Nanobody variants against an HTH cro/C1-type domain-containing protein

The target was an HTH cro/C1-type domain-containing protein, a member of a helix-turn-helix family. Its site was a largely helical surface, bordered by loops and the C-terminal tail.

Target sequence: MNVPTDIQIINDAEGNPAFVVIPYSQYVAQKLEPELIPHEVVSRIVNGATPIRAWREHLNLTQDDVAKRLGISQPAFAQQESVAKPRRATREKIAAAFGIHADQLEL

Starting nanobody: EVQLVESGGGLVQPGGSLRLSCAASRFTGIIIWMYWVRQAPGKGLEWVSEIKQDGSTIKYPDSVKGRFTISRDNAKNTLYLQMNSLRPEDTAVYYCAAWVVYYDSSGRPRQKIYRGQGTLVTVSS

Modelled complex:
Amino acid sequence: MNVPTDIQIINDAEGNPAFVVIPYSQYVAQKLEPELIPHEVVSRIVNGATPIRAWREHLNLTQDDVAKRLGISQPAFAQQESVAKPRRATREKIAAAFGIHADQLEL
Amino acid sequence: EVQLVESGGGLVQPGGSLRLSCAASRFTGIIIWMYWVRQAPGKGLEWVSEIKQDGSTIKYPDSVKGRFTISRDNAKNTLYLQMNSLRPEDTAVYYCAAWVVYYDSSGRPRQKIYRGQGTLVTVSS
């Protein structure tokens, strides 16, 4: 059985566990996990998708679906979707159409 | 700013092996996942492998499962890809990528994806 070598338990004077020592990176990752974007979205971006496209595909929306929510043409949305680092105003509008926070499009 | 540098690519005959390395440096945040992706000539990017920062989750697509092994050395901040039983269709530029979380100046968590410049693997007689 493999026991993680990165975890240390510090006992009190009575021999009872008092503290757990874990690597800071492990602590931060665990603390942030509920607020992280879905790994599927990250995987799509790693494979070359823009953040907007990665989210749209994860949400199972077509370009036309999102264009309708935004009140713009599909070609206009396709152009916005192709941008690797969209401006804040664009992120806010598209995030609202996706039902997510604008920071979740800044990757 | 995280910097990723791949190495270990080269020319190898079918059936051969190579070990790729990806050195990560300039950490200002926490790496959550690391990845290998590849791009064959004239093709799009293809996912090759991924590993969670703590080593607990490792995944491969069917195209490389059983032939490729991802691993990492925390002391050296280095990711590896052991590639065995190489085939001509494995010819590609191999990229290392990392999903990183950091706190900005206002204490707010931010997420970023980094990709290295790649290392060429050619499998040919």

Numbering ran sequentially along each chain, without an antibody scheme. The starting binder lay across target Leu32, Leu36, His39, Val42, Ile45 and Val46, while arginines in its CDR3 reached target Asp103 and Glu106. All structures and effects on binding were a prediction model's presumably reasonable guesses, and none was measured. Each round applied one edit to the template, meaning the best design up to that point.

Round 1. I113W, in CDR3, likely made the binder much looser than the template. Ile113 had rested against target Val42 and Ile45, whereas the tryptophan variant could not be placed with confidence. The indole may have been too bulky for this aliphatic patch, though there were no reliable new contacts to confirm that. Ile113 was retained.

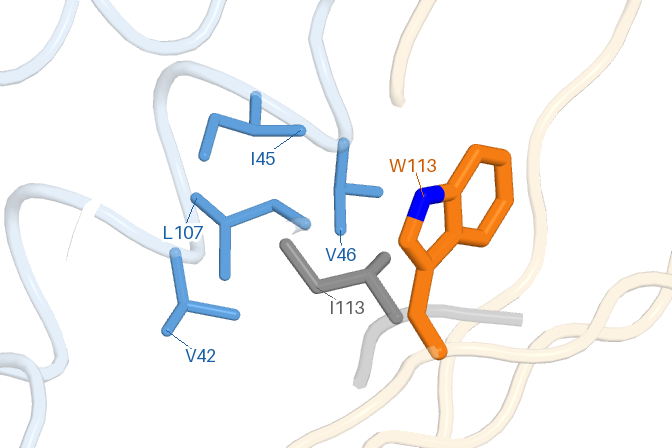
I113W beside target Val42, Ile45, Val46 and Leu107, with the old side chain in gray, the new one in orange and target residues in blue. Dashes in these pictures mark polar contacts in a single prediction; the text goes by what most predictions agree on, which may be fewer bonds.

Round 2. With Q53W, in CDR2, predicted affinity for the target increased. Gln53 had hydrogen-bonded to target Ser25, while Trp53 found no lasting partner, so its own contacts did not explain the gain. Elsewhere, binder Tyr35 picked up target Val42, and binder Gln111 formed a hydrogen bond to the backbone of target Glu35, suggesting an indirect effect on how the nanobody sat. The variant became the template.

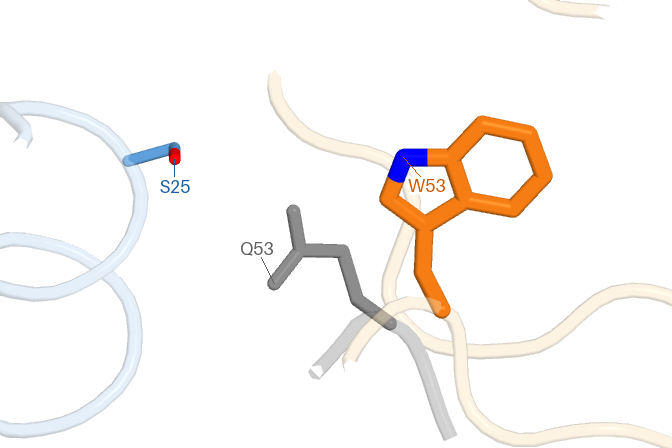
Q53W shown with target Ser25.

Round 3. Once W99E was introduced in CDR3, the design became a weaker binder in the model. Trp99 had spanned target Leu36, Ile37, His39 and Val42, of which Glu99 reached only Val42. Binder Trp33 and Glu50 gained hydrogen bonds to target His39, but these apparently could not make up for losing a broad ring over a mostly nonpolar surface. The edit was dropped.

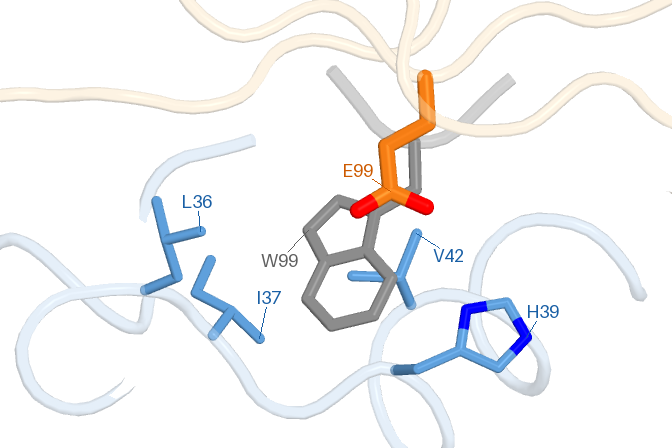
W99E with target Leu36, Ile37, His39 and Val42.

Round 4. W99N was predicted to make the binder far looser than the template. Of the tryptophan's four target partners, Asn99 also kept only Val42, and binder Tyr35 and Ala97 came away from target Val42 and Val46, respectively. Since a neutral amide failed too, lost size and nonpolar surface seemed a better explanation than charge alone. Trp99 stayed.

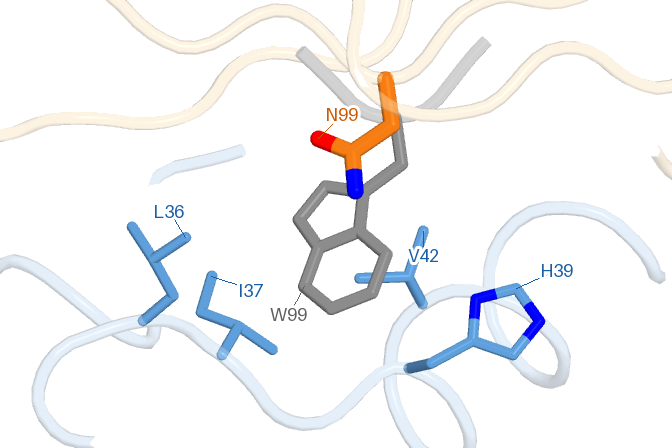
W99N with target Leu36, Ile37, His39 and Val42.

Round 5. With V101M, in CDR3, computed affinity stayed about where it was. In this template Val101 touched target Leu32, and the longer methionine reached both Leu32 and Leu36. Binder Pro109 gained contact with target Glu35, while binder Ile30 lost target Ser25. The position appeared to accept either nonpolar side chain without rewarding the extra reach, and valine was kept.

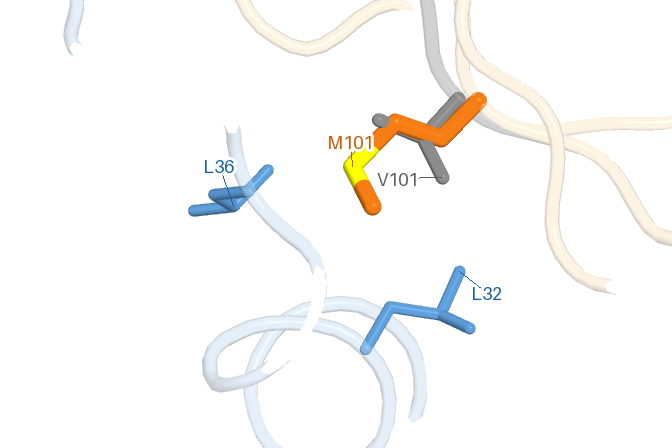
V101M beside target Leu32 and Leu36.

Round 6. Once P109I was introduced in CDR3, the nanobody became a tighter predicted binder. Pro109 had leaned on target Leu32, and Ile109 held that contact while also lying against target Glu35. Glutamate has a short hydrocarbon stem, which a branched, uncharged side chain could plausibly cover. Removing proline's backbone constraint may also have helped. The edit joined Q53W in the template.

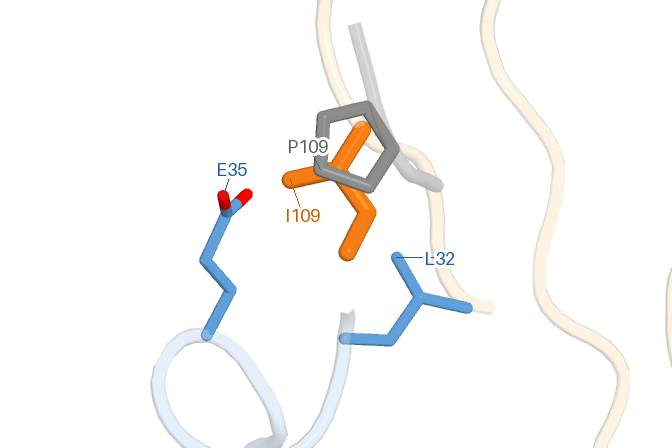
P109I beside target Leu32 and Glu35.

Round 7. I32Y, in CDR1, made the modelled binding tighter than the template's. Ile32 had only grazed target Leu36. Tyr32 settled against target Leu36 and Glu33 and hydrogen-bonded to the latter, its ring and hydroxyl presumably suiting a spot where nonpolar and acidic surfaces met. Binder Lys52 also formed a salt bridge with that glutamate, and binder Trp53 now met target Tyr24 and Ser25. Some contacts lapsed, including that of binder Ile109 with target Leu32. The edit was carried forward.

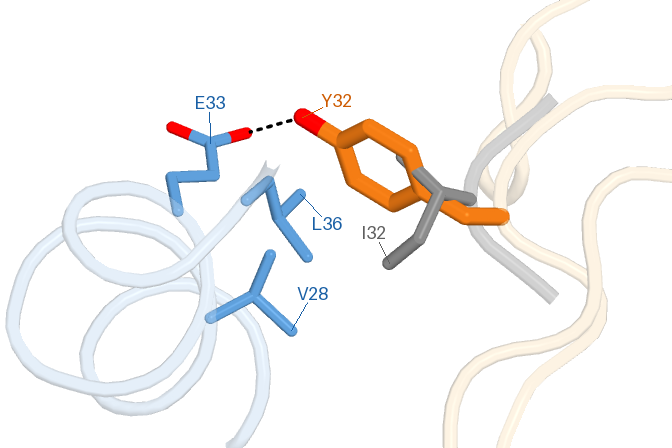
I32Y among target Val28, Glu33 and Leu36.

Round 8. With I109R, expected affinity fell sharply. Ile109 had simply lain against target Glu35. Arg109 added a salt bridge and a backbone hydrogen bond to that residue and touched target Leu32, so the local contacts did not account for the fall. However, binder Gln111 and Lys112 lost their hydrogen bonds to the backbones of target Glu35 and Glu106. A long, charged residue between two other arginines may have disturbed the loop. Ile109 remained.

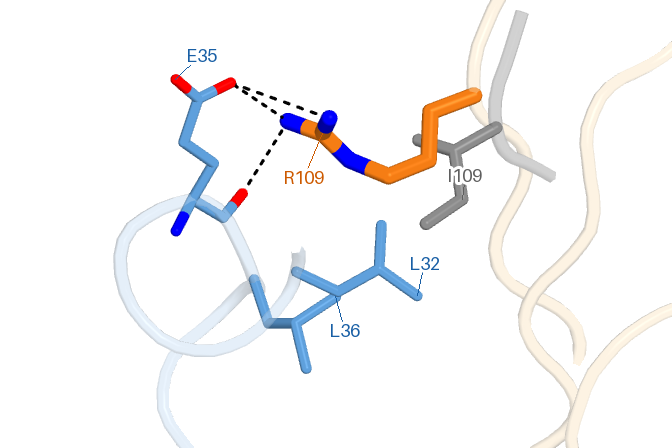
I109R with target Leu32, Glu35 and Leu36.

Round 9. Once W53F was introduced, the binder was predicted to be neither appreciably tighter nor weaker. Phe53 covered target Tyr24, Ser25 and Val28, just as Trp53 did in this template. Binder Tyr32 gained target Val28, while binder Gln111 lost its bond to the backbone of target Glu35. A single aromatic ring seemed sufficient on this helix face, but with no gain the template kept tryptophan.

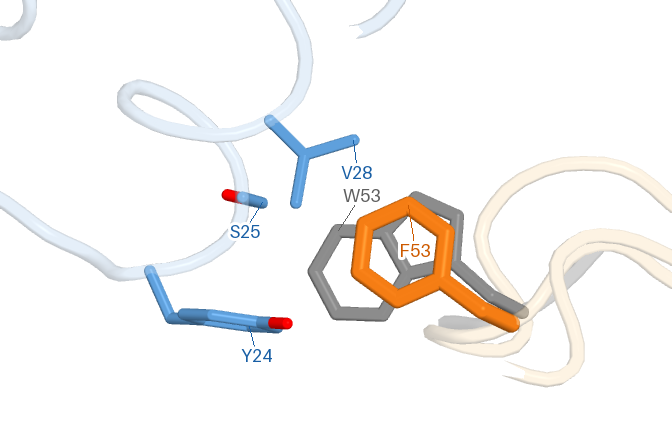
W53F alongside target Tyr24, Ser25 and Val28.

Round 10. Y35T, in CDR1, loosened computed binding relative to the template. Tyr35 had hydrogen-bonded to target His39 and lain across His39, Val42 and Val46, whereas Thr35 touched only Val46. Binder Glu50 picked up a hydrogen bond to the histidine, but framework Trp47 lost its backbone hydrogen bond to target Asn47. Threonine offered a hydroxyl but probably lacked the reach to bridge successive helical turns. The edit was set aside.

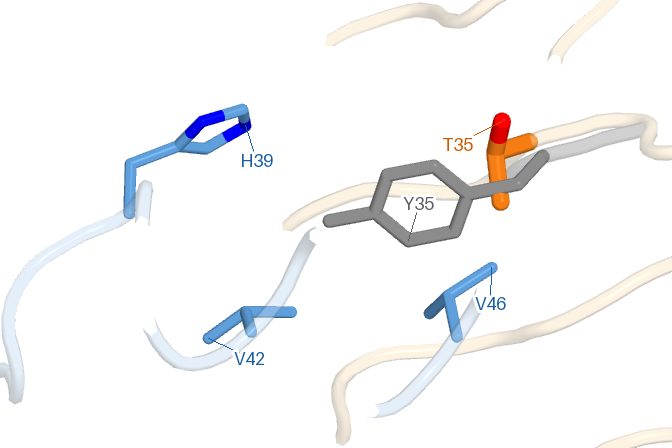
Y35T alongside target His39, Val42 and Val46.

Round 11. With Y32N, predicted affinity decreased. Asn32 merely brushed target Leu36 and had neither the tyrosine's packing on target Glu33 nor its hydrogen bond there. The salt bridge from binder Lys52 also went, as did the contacts of binder Ile30 and Trp53 with target Tyr24. A polar group on a short side chain was apparently not enough, and Tyr32 was kept.

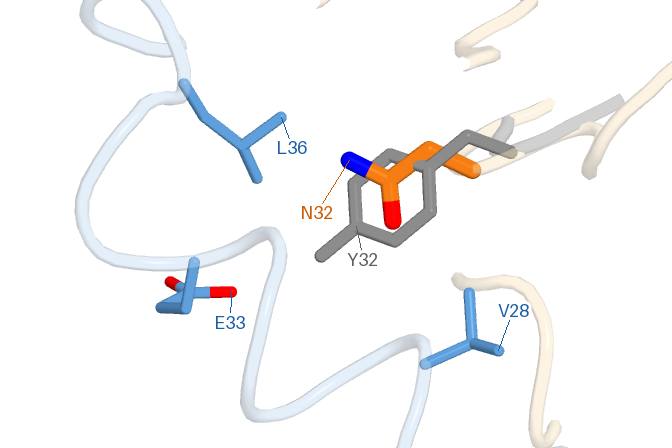
Y32N among target Val28, Glu33 and Leu36.

Round 12. Once W99D was introduced, the design became a weaker binder by prediction. Trp99 had covered target Leu36, His39 and Val42, and Asp99 held only the valine. Further along CDR3, Arg108 lost its hydrogen bond to target His101, and binder Arg110 lost its salt bridge with target Asp103. As before, a small polar replacement probably left the central patch poorly covered. The template was unchanged.

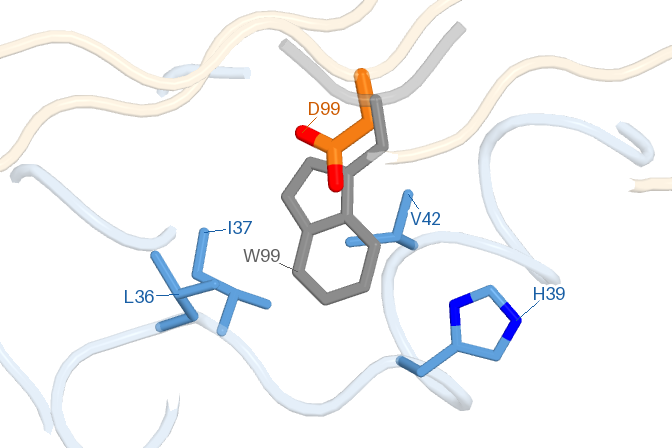
W99D with target Leu36, Ile37, His39 and Val42.

Round 13. K112R, in CDR3, left modelled binding about level with the template's. Lys112 had made a salt bridge with target Glu106, hydrogen-bonded to its backbone and touched target Leu107. Arg112 did all of this and also rested on the glutamate, while binder Arg108 lost its bond to target His101. Either long, positive side chain seemed to suit the acidic tail. Lysine stayed.

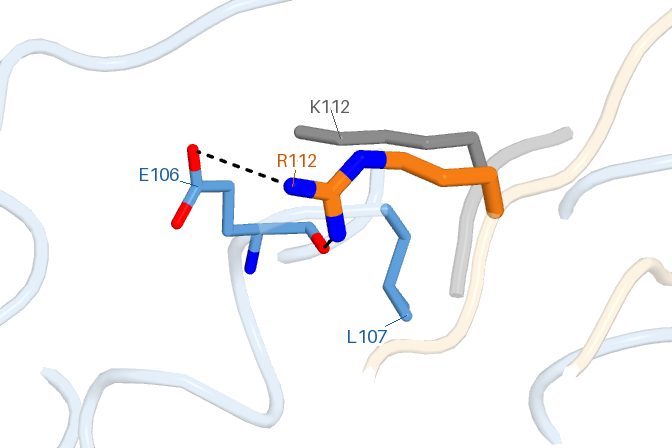
K112R beside target Glu106 and Leu107.

Round 14. With Y32V, affinity was expected to drop. Val32 gave up the tyrosine's hold on target Glu33 and scarcely reached target Leu36, much like the original isoleucine. Binder Trp53 came off target Tyr24 and Val28, while binder Ile30 shifted from target Tyr24 to Val28 and Leu32. Taken with Y32N, this suggested that shorter side chains, polar or not, could not span the gap. The edit was dropped.

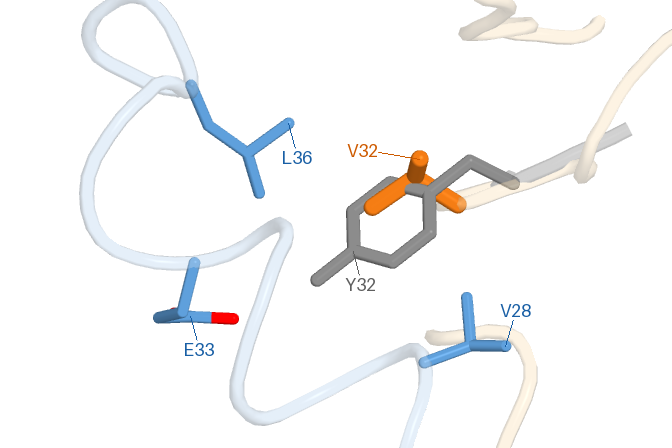
Y32V among target Val28, Glu33 and Leu36.

Round 15. Once I113M was introduced, the nanobody became a far weaker binder in the model. Ile113 had nestled among target Val42, Ile45 and Leu107, sharing a backbone-to-backbone hydrogen bond with the last. Met113 touched only target Val46. Binder Tyr32 and Tyr35 also lost their packing on target Glu33 and His39, hinting that the whole nanobody had shifted. With tryptophan also disfavored, the position seemed to need isoleucine's compact, branched shape as well as its nonpolar character. Ile113 was retained.

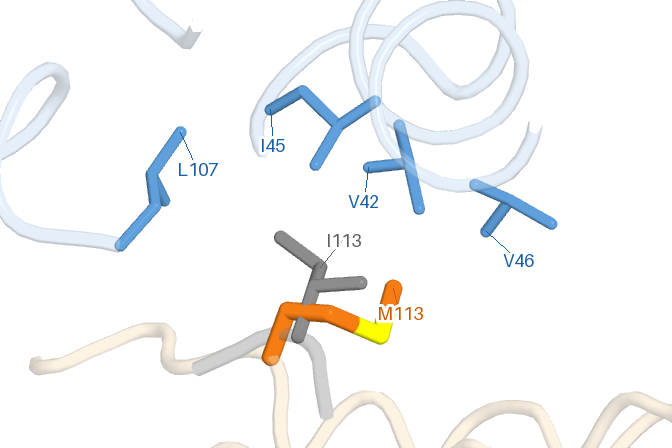
I113M beside target Val42, Ile45, Val46 and Leu107.

Round 16. W99N, repeated on a template that now carried P109I and I32Y, made predicted binding looser. Asn99 again kept target Val42 but lost Leu36 and His39. Binder Tyr103 gained a hydrogen bond to target Tyr27, while binder Arg110 lost its salt bridge with target Asp103. The setback was milder than in round 4, but the intervening edits had apparently not removed the need for the large ring. The template stood.

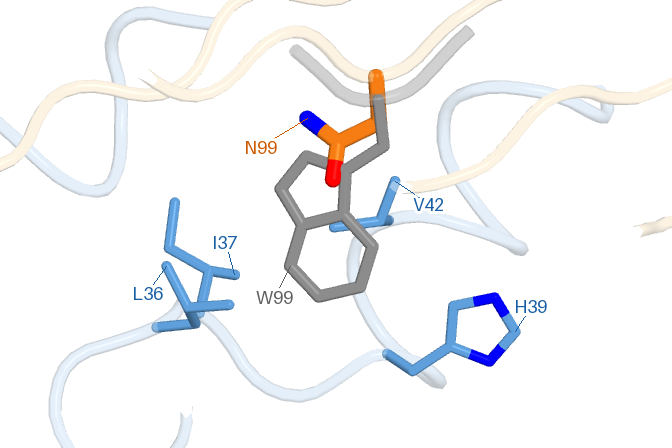
W99N shown with target Leu36, Ile37, His39 and Val42.

The best design overall was the template from round 7, which carried I32Y, Q53W and P109I. It was predicted to bind far better than the start, and its interface was modelled with confidence.

Final sequence: EVQLVESGGGLVQPGGSLRLSCAASRFTGIIYWMYWVRQAPGKGLEWVSEIKWDGSTIKYPDSVKGRFTISRDNAKNTLYLQMNSLRPEDTAVYYCAAWVVYYDSSGRIRQKIYRGQGTLVTVSS

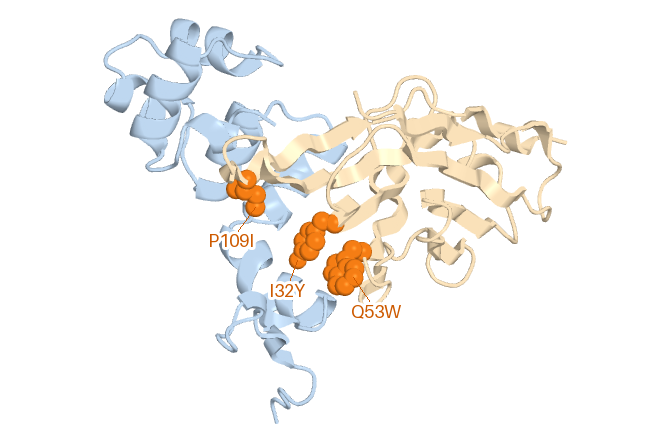
The whole final complex, with the target in pale blue, the binder in pale orange and the side chains that differ from the start as orange spheres.

The predictions favored a binder that covered the target's nonpolar strip from Leu36 to Val46 with large aromatics, Trp99 and Tyr35, and a compact, branched Ile113. Nearby, they preferred binder Tyr32, long enough to hydrogen-bond to target Glu33, and an uncharged binder Ile109 against target Glu35. Tryptophan and phenylalanine served about equally at binder position 53, as did valine and methionine at 101, and lysine and arginine at 112. Binder Arg108 and Arg110 supplied further positive charge to the acidic tail, though neither was varied. The predictions argued against smaller side chains at binder positions 32, 35 and 99, tryptophan or methionine at 113, and arginine at 109, even with the salt bridge it offered.